# Nanobody design review: a Pelagicoccus four helix bundle protein

The target was a four helix bundle protein from Pelagicoccus: MAQYNDFEDLPIWQEARVLAKEVYGLTNQGPFKGDRGLRDQVQRAIISAGSNIAEGFDRSSDKDFANFLTIAKSSIAETRSQLYSALDFGYINETEQKEVNQKLKQLGSQIGGFINYLRGSSRTNRRSPSNES

The starting nanobody, numbered sequentially along its chain, was: EVQLVESGGGLVQPGGSLRLSCAASGFTVSLYYMAWFRQAPGKEREFVAESFSASSTYYGASVVGRFTMSRDDSKNTVYLQMNSLRAEDTAVYYCAALIRTDDDPYGFYWGQGTLVTVSS

The predicted pose of the binder on its target:
């Protein structure tokens, strides 16, 4: 049975949600919590990733969706860079940074795959005279 | 009319294997985002695998290394090969496609699901 759902069904949104919880957990410990500047920046970056995935899904075209996903992917890269700073400043340990960084890298790759799919003209091909195969 | 029909579910012992099939009609699977999800009783639907193209496939952390998603364009069908099955893999498995027409926003089209039970 076919039915319409919303952005909550997107795996990339679900992973962004999980990662936001993990990043907030990291930022609320020890001296990380006391560095409001870095804490606020990394929190905003990871929230922006999820927000842009959701907003892009609601758009009327593949181009718009891909543009929002590009912003989301950039926000993931920003989060990764800021967590390297958190590691260098001693706010998180190497195990924590490696684990969250690997998850962020995978999410970035998944978003990139989605962008390529949207830009690869798959939707243009769907408008062929036989949309039924 | 877009339709997705899953098959291949059943009862299997831990360590066993099953291959699920999802036959699609009303669209060409090779051109669309396809995914597998599962839902165990009392739990939220969980991402299992997604495919953007034949060469671009991603898996949920709980199944990576054990499950493989593939496509057969000549049969307009996607597959989920499930190996090394565990009791926690017991769920109804759903095939999904992400489809948008000119008149509608993006939406997932879901099959009816096929039950996989892993028990001794």
């Amino acid at each position: 049975m076919a039915q319409y759902n919303d952005f909550e069904d997107l795996p990339i949104w679900q992973e962004a949600r999980v990662l936001a919880k993990e990043v907030y957990g990291l930022t609320n410990q020890g001296p990380f919590k006391g560095d409001r500047g870095l804490r606020d920046q990394v929190q905003r970056a990871i929230i922006s990733a999820g927000s842009n995935i959701a907003e892009g899904f609601d758009r009327s075209s593949d181009k718009d969706f891909a543009n929002f996903l590009t912003i989301a992917k950039s926000s993931i890269a920003e989060t990764r860079s800021q967590l390297y700073s958190a590691l260098d400043f001693g706010y998180i340990n190497e195990t924590e940074q490696k684990e969250v960084n690997q998850k962020l890298k995978q999410l970035g790759s998944q978003i990139g795959g989605f962008i390529n799919y949207l830009r690869g003209s798959s939707r243009t091909n769907r408008r062929s005279p036989s949309n039924e195969s | 009319e877009v339709q997705l029909v899953e098959s291949g579910g059943g009862l299997v012992q831990p360590g066993g294997s099953l291959r699920l099939s999802c036959a699609a009609s009303g669209f060409t699977v090779s051109l669309y985002y396809m995914a597998w999800f599962r839902q165990a009783p009392g739990k939220e639907r969980e991402f299992v695998a997604e495919s953007f193209s034949a060469s671009s496939t991603y898996y949920g952390a709980s199944v990576v290394g054990r499950f493989t998603m593939s496509r057969d364009d000549s049969k307009n069908t996607v597959y989920l090969q499930m190996n090394s099955l565990r009791a926690e893999d017991t769920a109804v498995y759903y095939c999904a496609a992400l489809i948008r027409t000119d008149d509608d926003p993006y939406g997932f089209y879901w099959g009816q699901g096929t039950l996989v039970t892993v028990s001794s």

All structures and binding effects described here were computed, not measured.

## The CDR3 and CDR1 loops

The first mutant was R100Y/Y106S, in CDR3. R100 had hydrogen-bonded to target S60 and R126, while Y106 had rested on target F57 and F65 and bonded to D62. Predicted affinity was far lower than for the starting design, which remained the reference. No reliable binding pose emerged. Serine probably left the two phenylalanines uncovered, although the mutations' effects could not be separated.

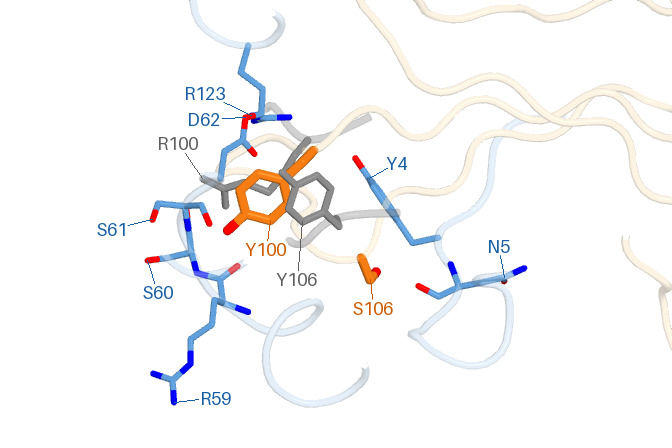
R100Y/Y106S is overlaid on the earlier pose near target S60, D62 and R123, with old side chains gray, new ones orange and target residues blue. Dashes in these pictures mark polar contacts in a single prediction; the text goes by what most predictions agree on, which may be fewer bonds.

G107R replaced a CDR3 glycine that had grazed target Y4 and N5. The modelled interface improved, and this mutant became the reference. The arginine only brushed N5, but binder R100 gained a salt bridge to target D62 and contact with S61, and binder Y106 settled against D62. The benefit may have been indirect, with loss of the flexible glycine steadying the loop.

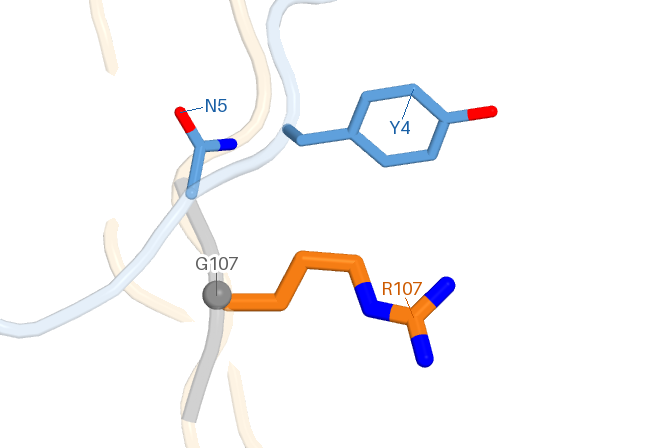
G107R is shown beside target Y4 and N5.

In CDR1, L31G removed a leucine that had lain against target R126 and bonded to it through the binder's backbone. Predicted affinity was about the same, and the mutation was not kept. Glycine made only glancing contact with target Y117, N125 and R126, suggesting that the leucine's interactions had added little.

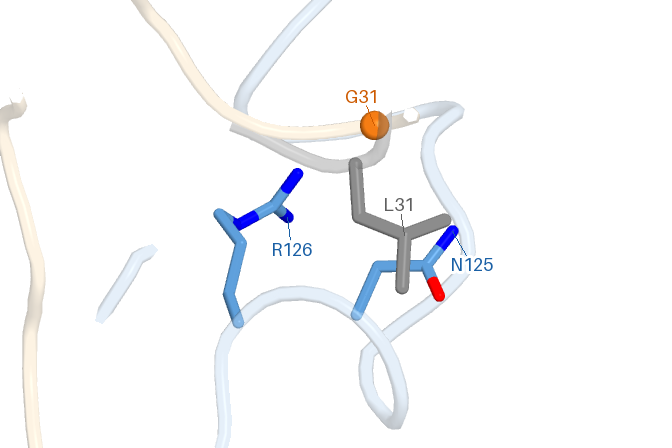
L31G is shown with target N125 and R126.

I99P changed a CDR3 residue with no consistent target contact. It was predicted to destabilize the complex severely and was dropped. The binder could not be placed reliably. Proline restricts the backbone and lacks an amide hydrogen, so it may have distorted the loop between two contacting binder residues, L98 and R100.

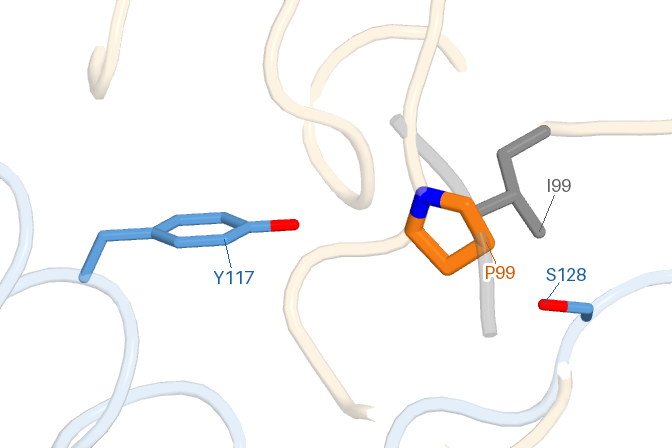
I99P is overlaid on the earlier pose with target Y117 and S128.

Y32E replaced a CDR1 tyrosine that had skimmed target Y117 and R126 through P129. The modelled interface held roughly level, so the reference stood. Glutamate hydrogen-bonded to target Y117, while binder F108 lost a backbone bond to target N5. These changes may have offset each other or mattered little.

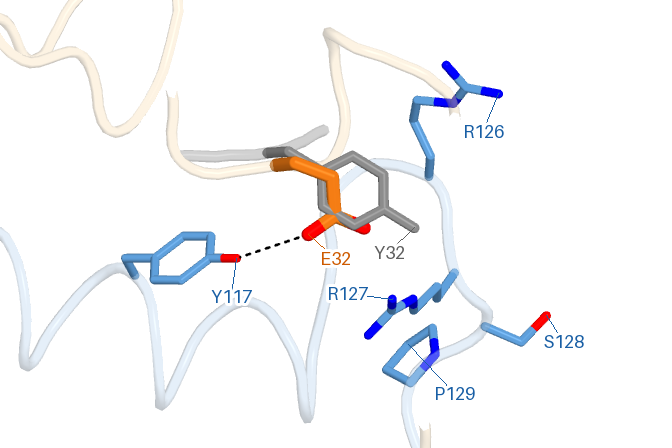
Y32E is shown with target Y117 and R126 through P129.

Y32R/P105R changed the same lightly engaged tyrosine, along with a CDR3 proline that had no lasting contact. The pair was predicted to stabilize the complex and became the reference, retaining G107R. R32 bonded to the backbone of target R126, despite their like charges, and formed a salt bridge with target E132. R105 paired with target D58, and binder D104 gained contact with target S60. Matching the target's acidic residues plausibly helped, though neither mutation was tested alone.

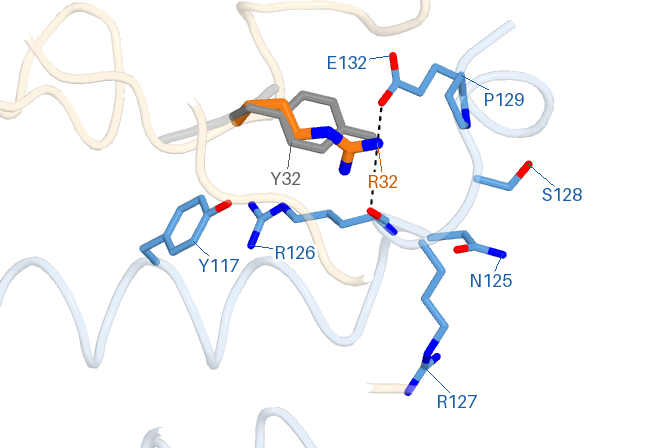
Y32R is shown with nearby target residues, including R126 and E132.

## CDR2 and the flanking arginines

F52H/Y58T altered two CDR2 aromatics. F52 had covered target G113, F114 and Y117, while Y58 had lain on target S109 and Q110, bonding to the S109 backbone. The modelled interface deteriorated sharply, and the pair was discarded. H52 kept the same neighbours, but T58 reached only Q110. Either the more polar ring on a hydrophobic patch or the reduced helix coverage could have been responsible.

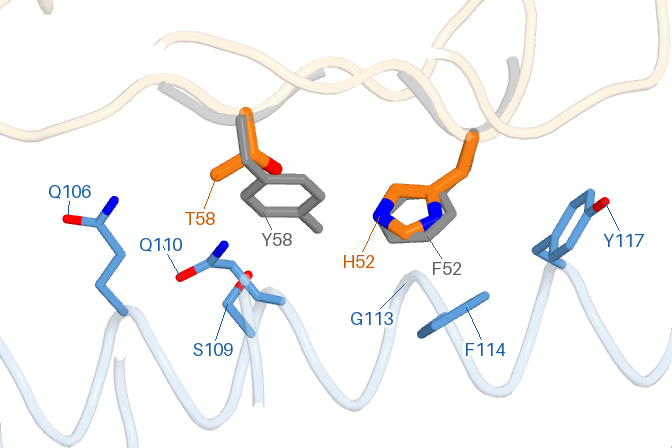
F52H/Y58T is shown against target S109, Q110, G113, F114 and Y117.

Y58N/R100Q replaced that tyrosine on target S109 and Q110, plus the arginine engaging target S60, S61, D62 and R127. Predicted affinity was much lower, and the reference stayed. N58 retained only Q110. Q100 kept contact with R127 and made backbone bonds to target R126 and S128, but lost the D62 salt bridge. New contacts with that target loop apparently could not make up for the losses.

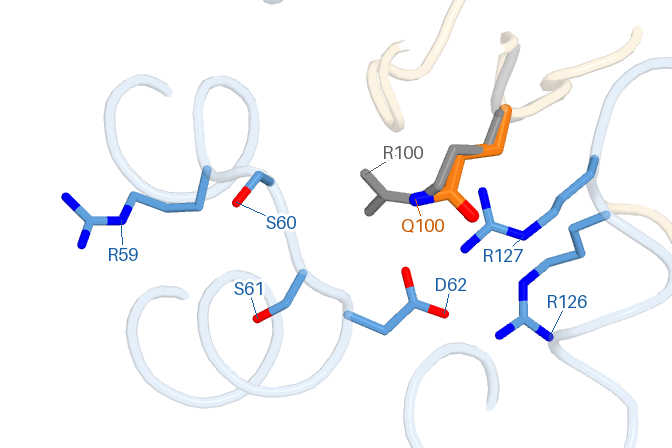
R100Q is shown with target S60, S61, D62, R126 and R127.

R32K exchanged the arginine contacting target R126 and E132 for another basic residue. Predicted affinity hardly moved, and arginine was retained. Lysine lost both interactions and merely grazed target Y117. The E132 salt bridge therefore seemed dispensable, pointing indirectly to P105R as the likelier source of the earlier gain.

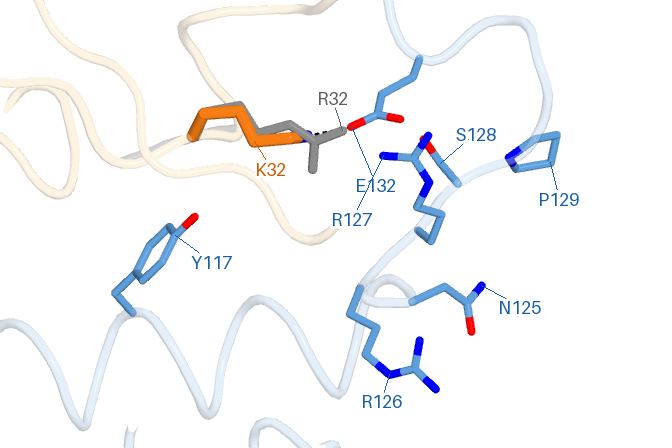
R32K is shown near target Y117, R126 and E132.

Y58E put a carboxylate in place of the ring lying on target S109 and Q110. This single mutation was predicted to destabilize the complex greatly and was not carried forward. No dependable pose was found. A flexible, charged side chain was presumably a poor substitute for a flat ring against the helix.

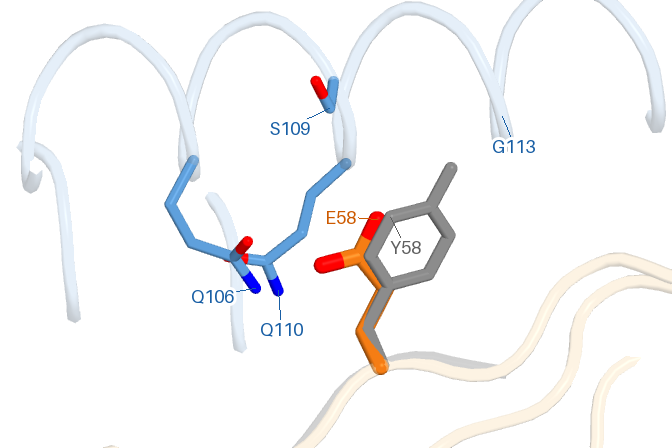
Y58E is overlaid on the earlier pose beside target Q106, S109, Q110 and G113.

## The hydrophobic centre and its CDR3 border

Y33F/D104E made two conservative substitutions. In CDR1, Y33 had contacted target F114 and Y117; in CDR3, D104 had touched target S60 and formed a salt bridge with R127. Predicted affinity was lower, and neither was kept. F33 preserved its contacts and added target P11, but E104 lost the salt bridge and only skimmed target R59 and S60. That loss, or the missing tyrosine hydroxyl, may have outweighed new framework contacts with target Q14, E15 and R17.

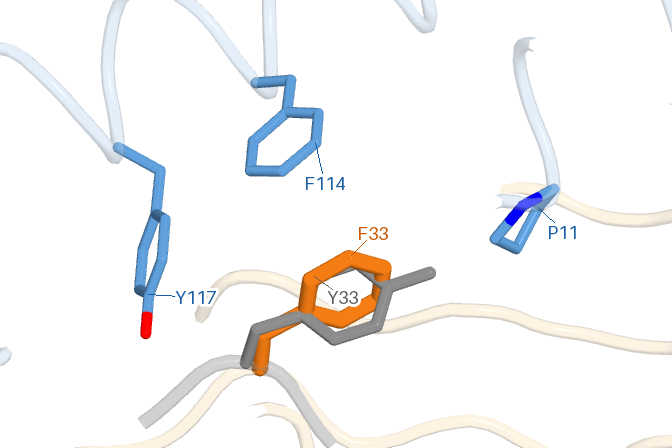
Y33F is shown with target P11, F114 and Y117.

R100K/F108W changed the arginine bonded to target S60 and D62, and a CDR3 phenylalanine resting on target D9 and L10. The modelled interface deteriorated, leaving the reference in place. K100 kept only the D62 salt bridge. W108 additionally reached target N5 and D6, while binder L98 lost target F114. Lysine may have lacked arginine's hydrogen-bonding reach, or the bulkier ring may have shifted CDR3.

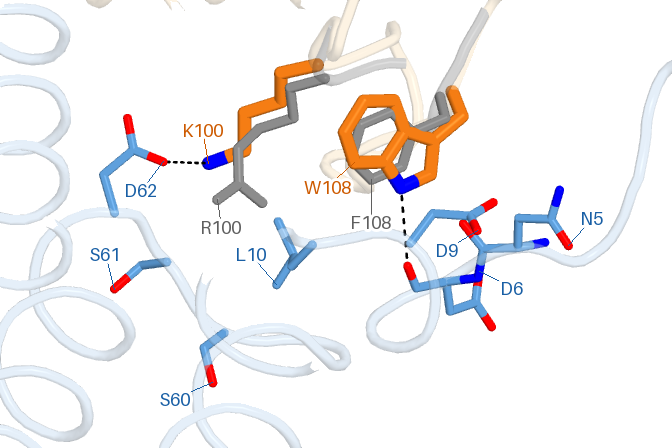
R100K/F108W is shown with target N5, D6, D9, L10 and S60 through D62.

Y33R/E50V replaced the tyrosine on target F114 and Y117, and a CDR2 glutamate that had touched target P11 and bonded to Q110. Predicted affinity was far lower, and the mutant was set aside. It had no well-defined pose. Placing a charge against aromatic residues and removing a hydrogen-bond partner were both plausible causes.

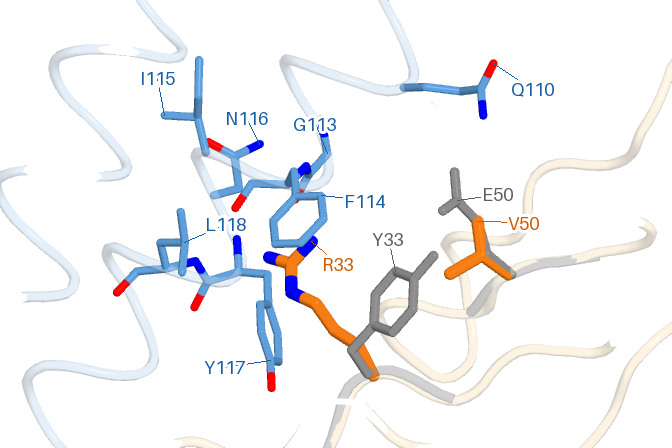
Y33R/E50V is overlaid on the earlier pose near target Q110, F114 and Y117.

T101Q lengthened a CDR3 residue that had just reached target R127. The complex was predicted to be about as stable as before, so threonine stayed. Q101 bonded to R127 through its own backbone, suggesting that the side chain had little role.

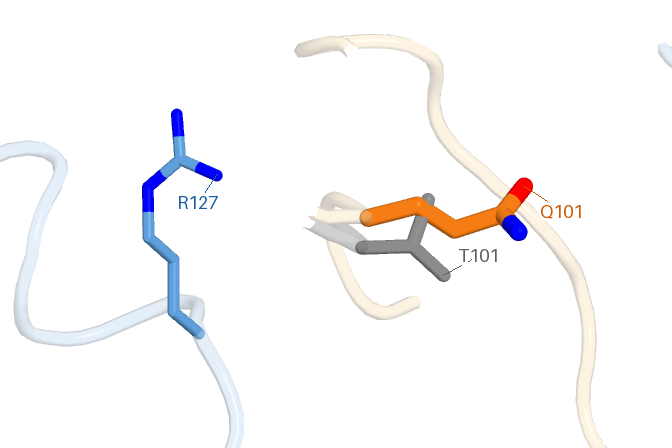
T101Q is shown beside target R127.

## The target's S109–Y117 helix and surrounding contacts

Y58H/R100Y changed the tyrosine on target S109 and Q110 together with the arginine bonded to target S60 and D62. The pair was predicted to destabilize the complex and was dropped. H58 still covered both helix residues and bonded to S109. Y100 engaged target R123, R126 and R127 without S60 or D62, and binder D104 and Y106 lost packing against those two residues. Loosening there was a plausible cause, although histidine may also have contributed.

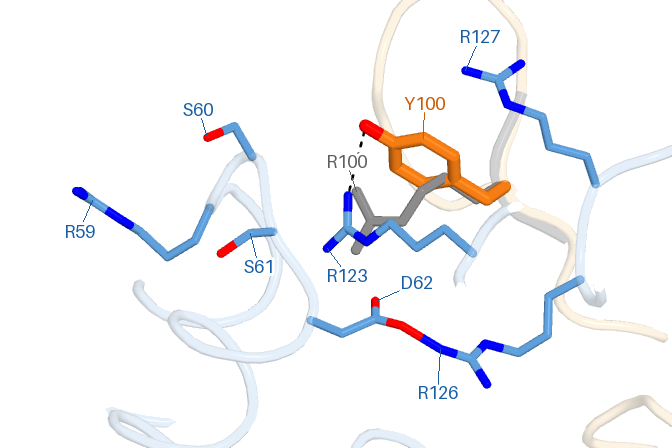
R100Y is shown among target S60, D62, R123, R126 and R127.

R32S/Y58F removed the arginine contacting target R126 and E132, and the hydroxyl of the tyrosine bonded to target S109. The modelled interface neither improved nor deteriorated appreciably, and the reference was retained. S32 only brushed target Y117 and N125, while F58 covered S109 and Q110 without the hydrogen bond. The ring thus appeared to matter more than its hydroxyl.

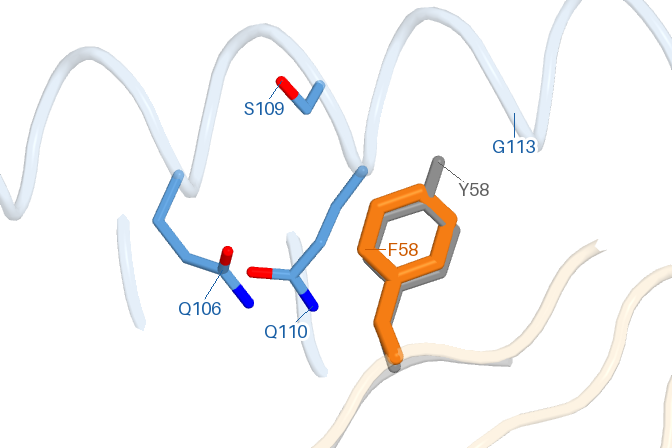
Y58F is shown against target Q106, S109, Q110 and G113.

Y58N/R107F replaced the ring on target S109 and Q110 and the arginine grazing target N5. The modelled interface deteriorated greatly, and neither mutation was adopted. N58 bonded to S109 but lost the packing, F107 lay against target Y4, and binder Y106 lost its packing on target D62. This again fitted a need for a ring at binder position 58, though R107F could have shared the blame.

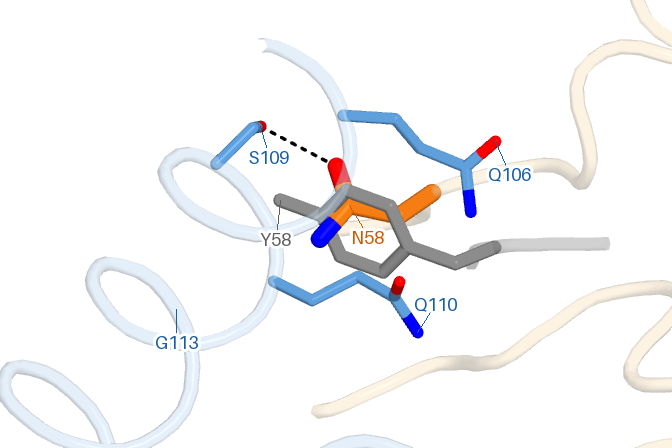
Y58N is shown with target Q106, S109, Q110 and G113.

L98F/D104P changed a CDR3 leucine touching target F57 and F114, and the aspartate contacting target S60 and R127. Predicted affinity was lower, so the reference stood. F98 additionally reached target L10 and F65, but P104 lost both of the aspartate's partners. Binder R100 and Y58 also lost their bonds to the target backbone at S60 and S109. Extra bulk or the rigid proline may have displaced these neighbouring contacts.

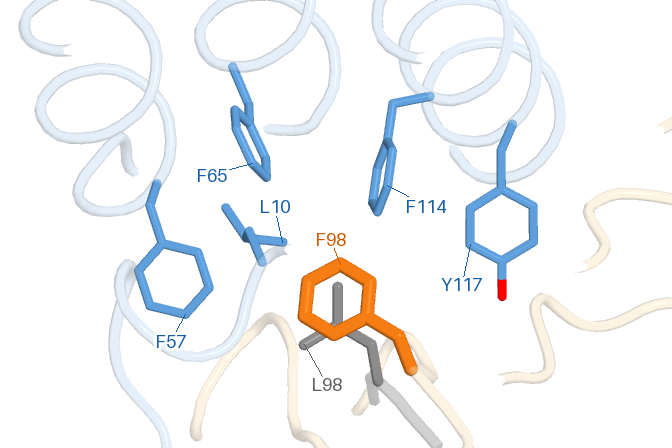
L98F is shown among target L10, F57, F65, F114 and Y117.

## The whole interface

The best design was Y32R/P105R/G107R, with far higher predicted affinity than the starting nanobody: EVQLVESGGGLVQPGGSLRLSCAASGFTVSLRYMAWFRQAPGKEREFVAESFSASSTYYGASVVGRFTMSRDDSKNTVYLQMNSLRAEDTAVYYCAALIRTDDDRYRFYWGQGTLVTVSS

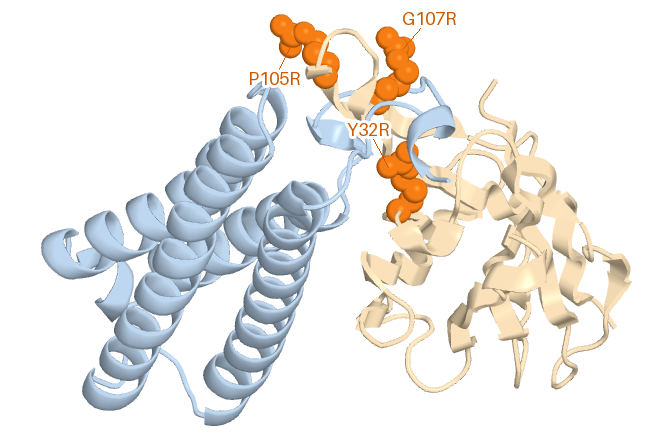
The final complex is shown with the target pale blue, the binder pale orange and the Y32R/P105R/G107R side chains as orange spheres.

The predictions favored an intact hydrophobic centre, with binder Y33, F52, L98 and Y106 covering target F57, F65, F114 and Y117. Beside it, binder F37, F47, E50, F108 and W110 met target D9 through P11. At binder position 58, they favored an aromatic ring over target S109 and Q110, with tyrosine and phenylalanine both appearing suitable.

In CDR3, the predictions favored complementary charges: binder R100 for target D62 and the S60 backbone, binder D104 for target R127, and binder R105 for target D58. These preferences were inferred from paired mutations. The benefit of arginine over glycine at binder position 107 was isolated, but seemed indirect. Binder positions 31, 32 and 101 tolerated the substitutions tried.

The clearest things to avoid were proline at binder position 99 and glutamate at 58. Paired mutations also argued against small polar residues at 58 and against replacing R100. Larger rings at binder positions 98 and 108 added contacts, yet both appeared in mutants with lower predicted affinity, where existing CDR3 interactions had been lost.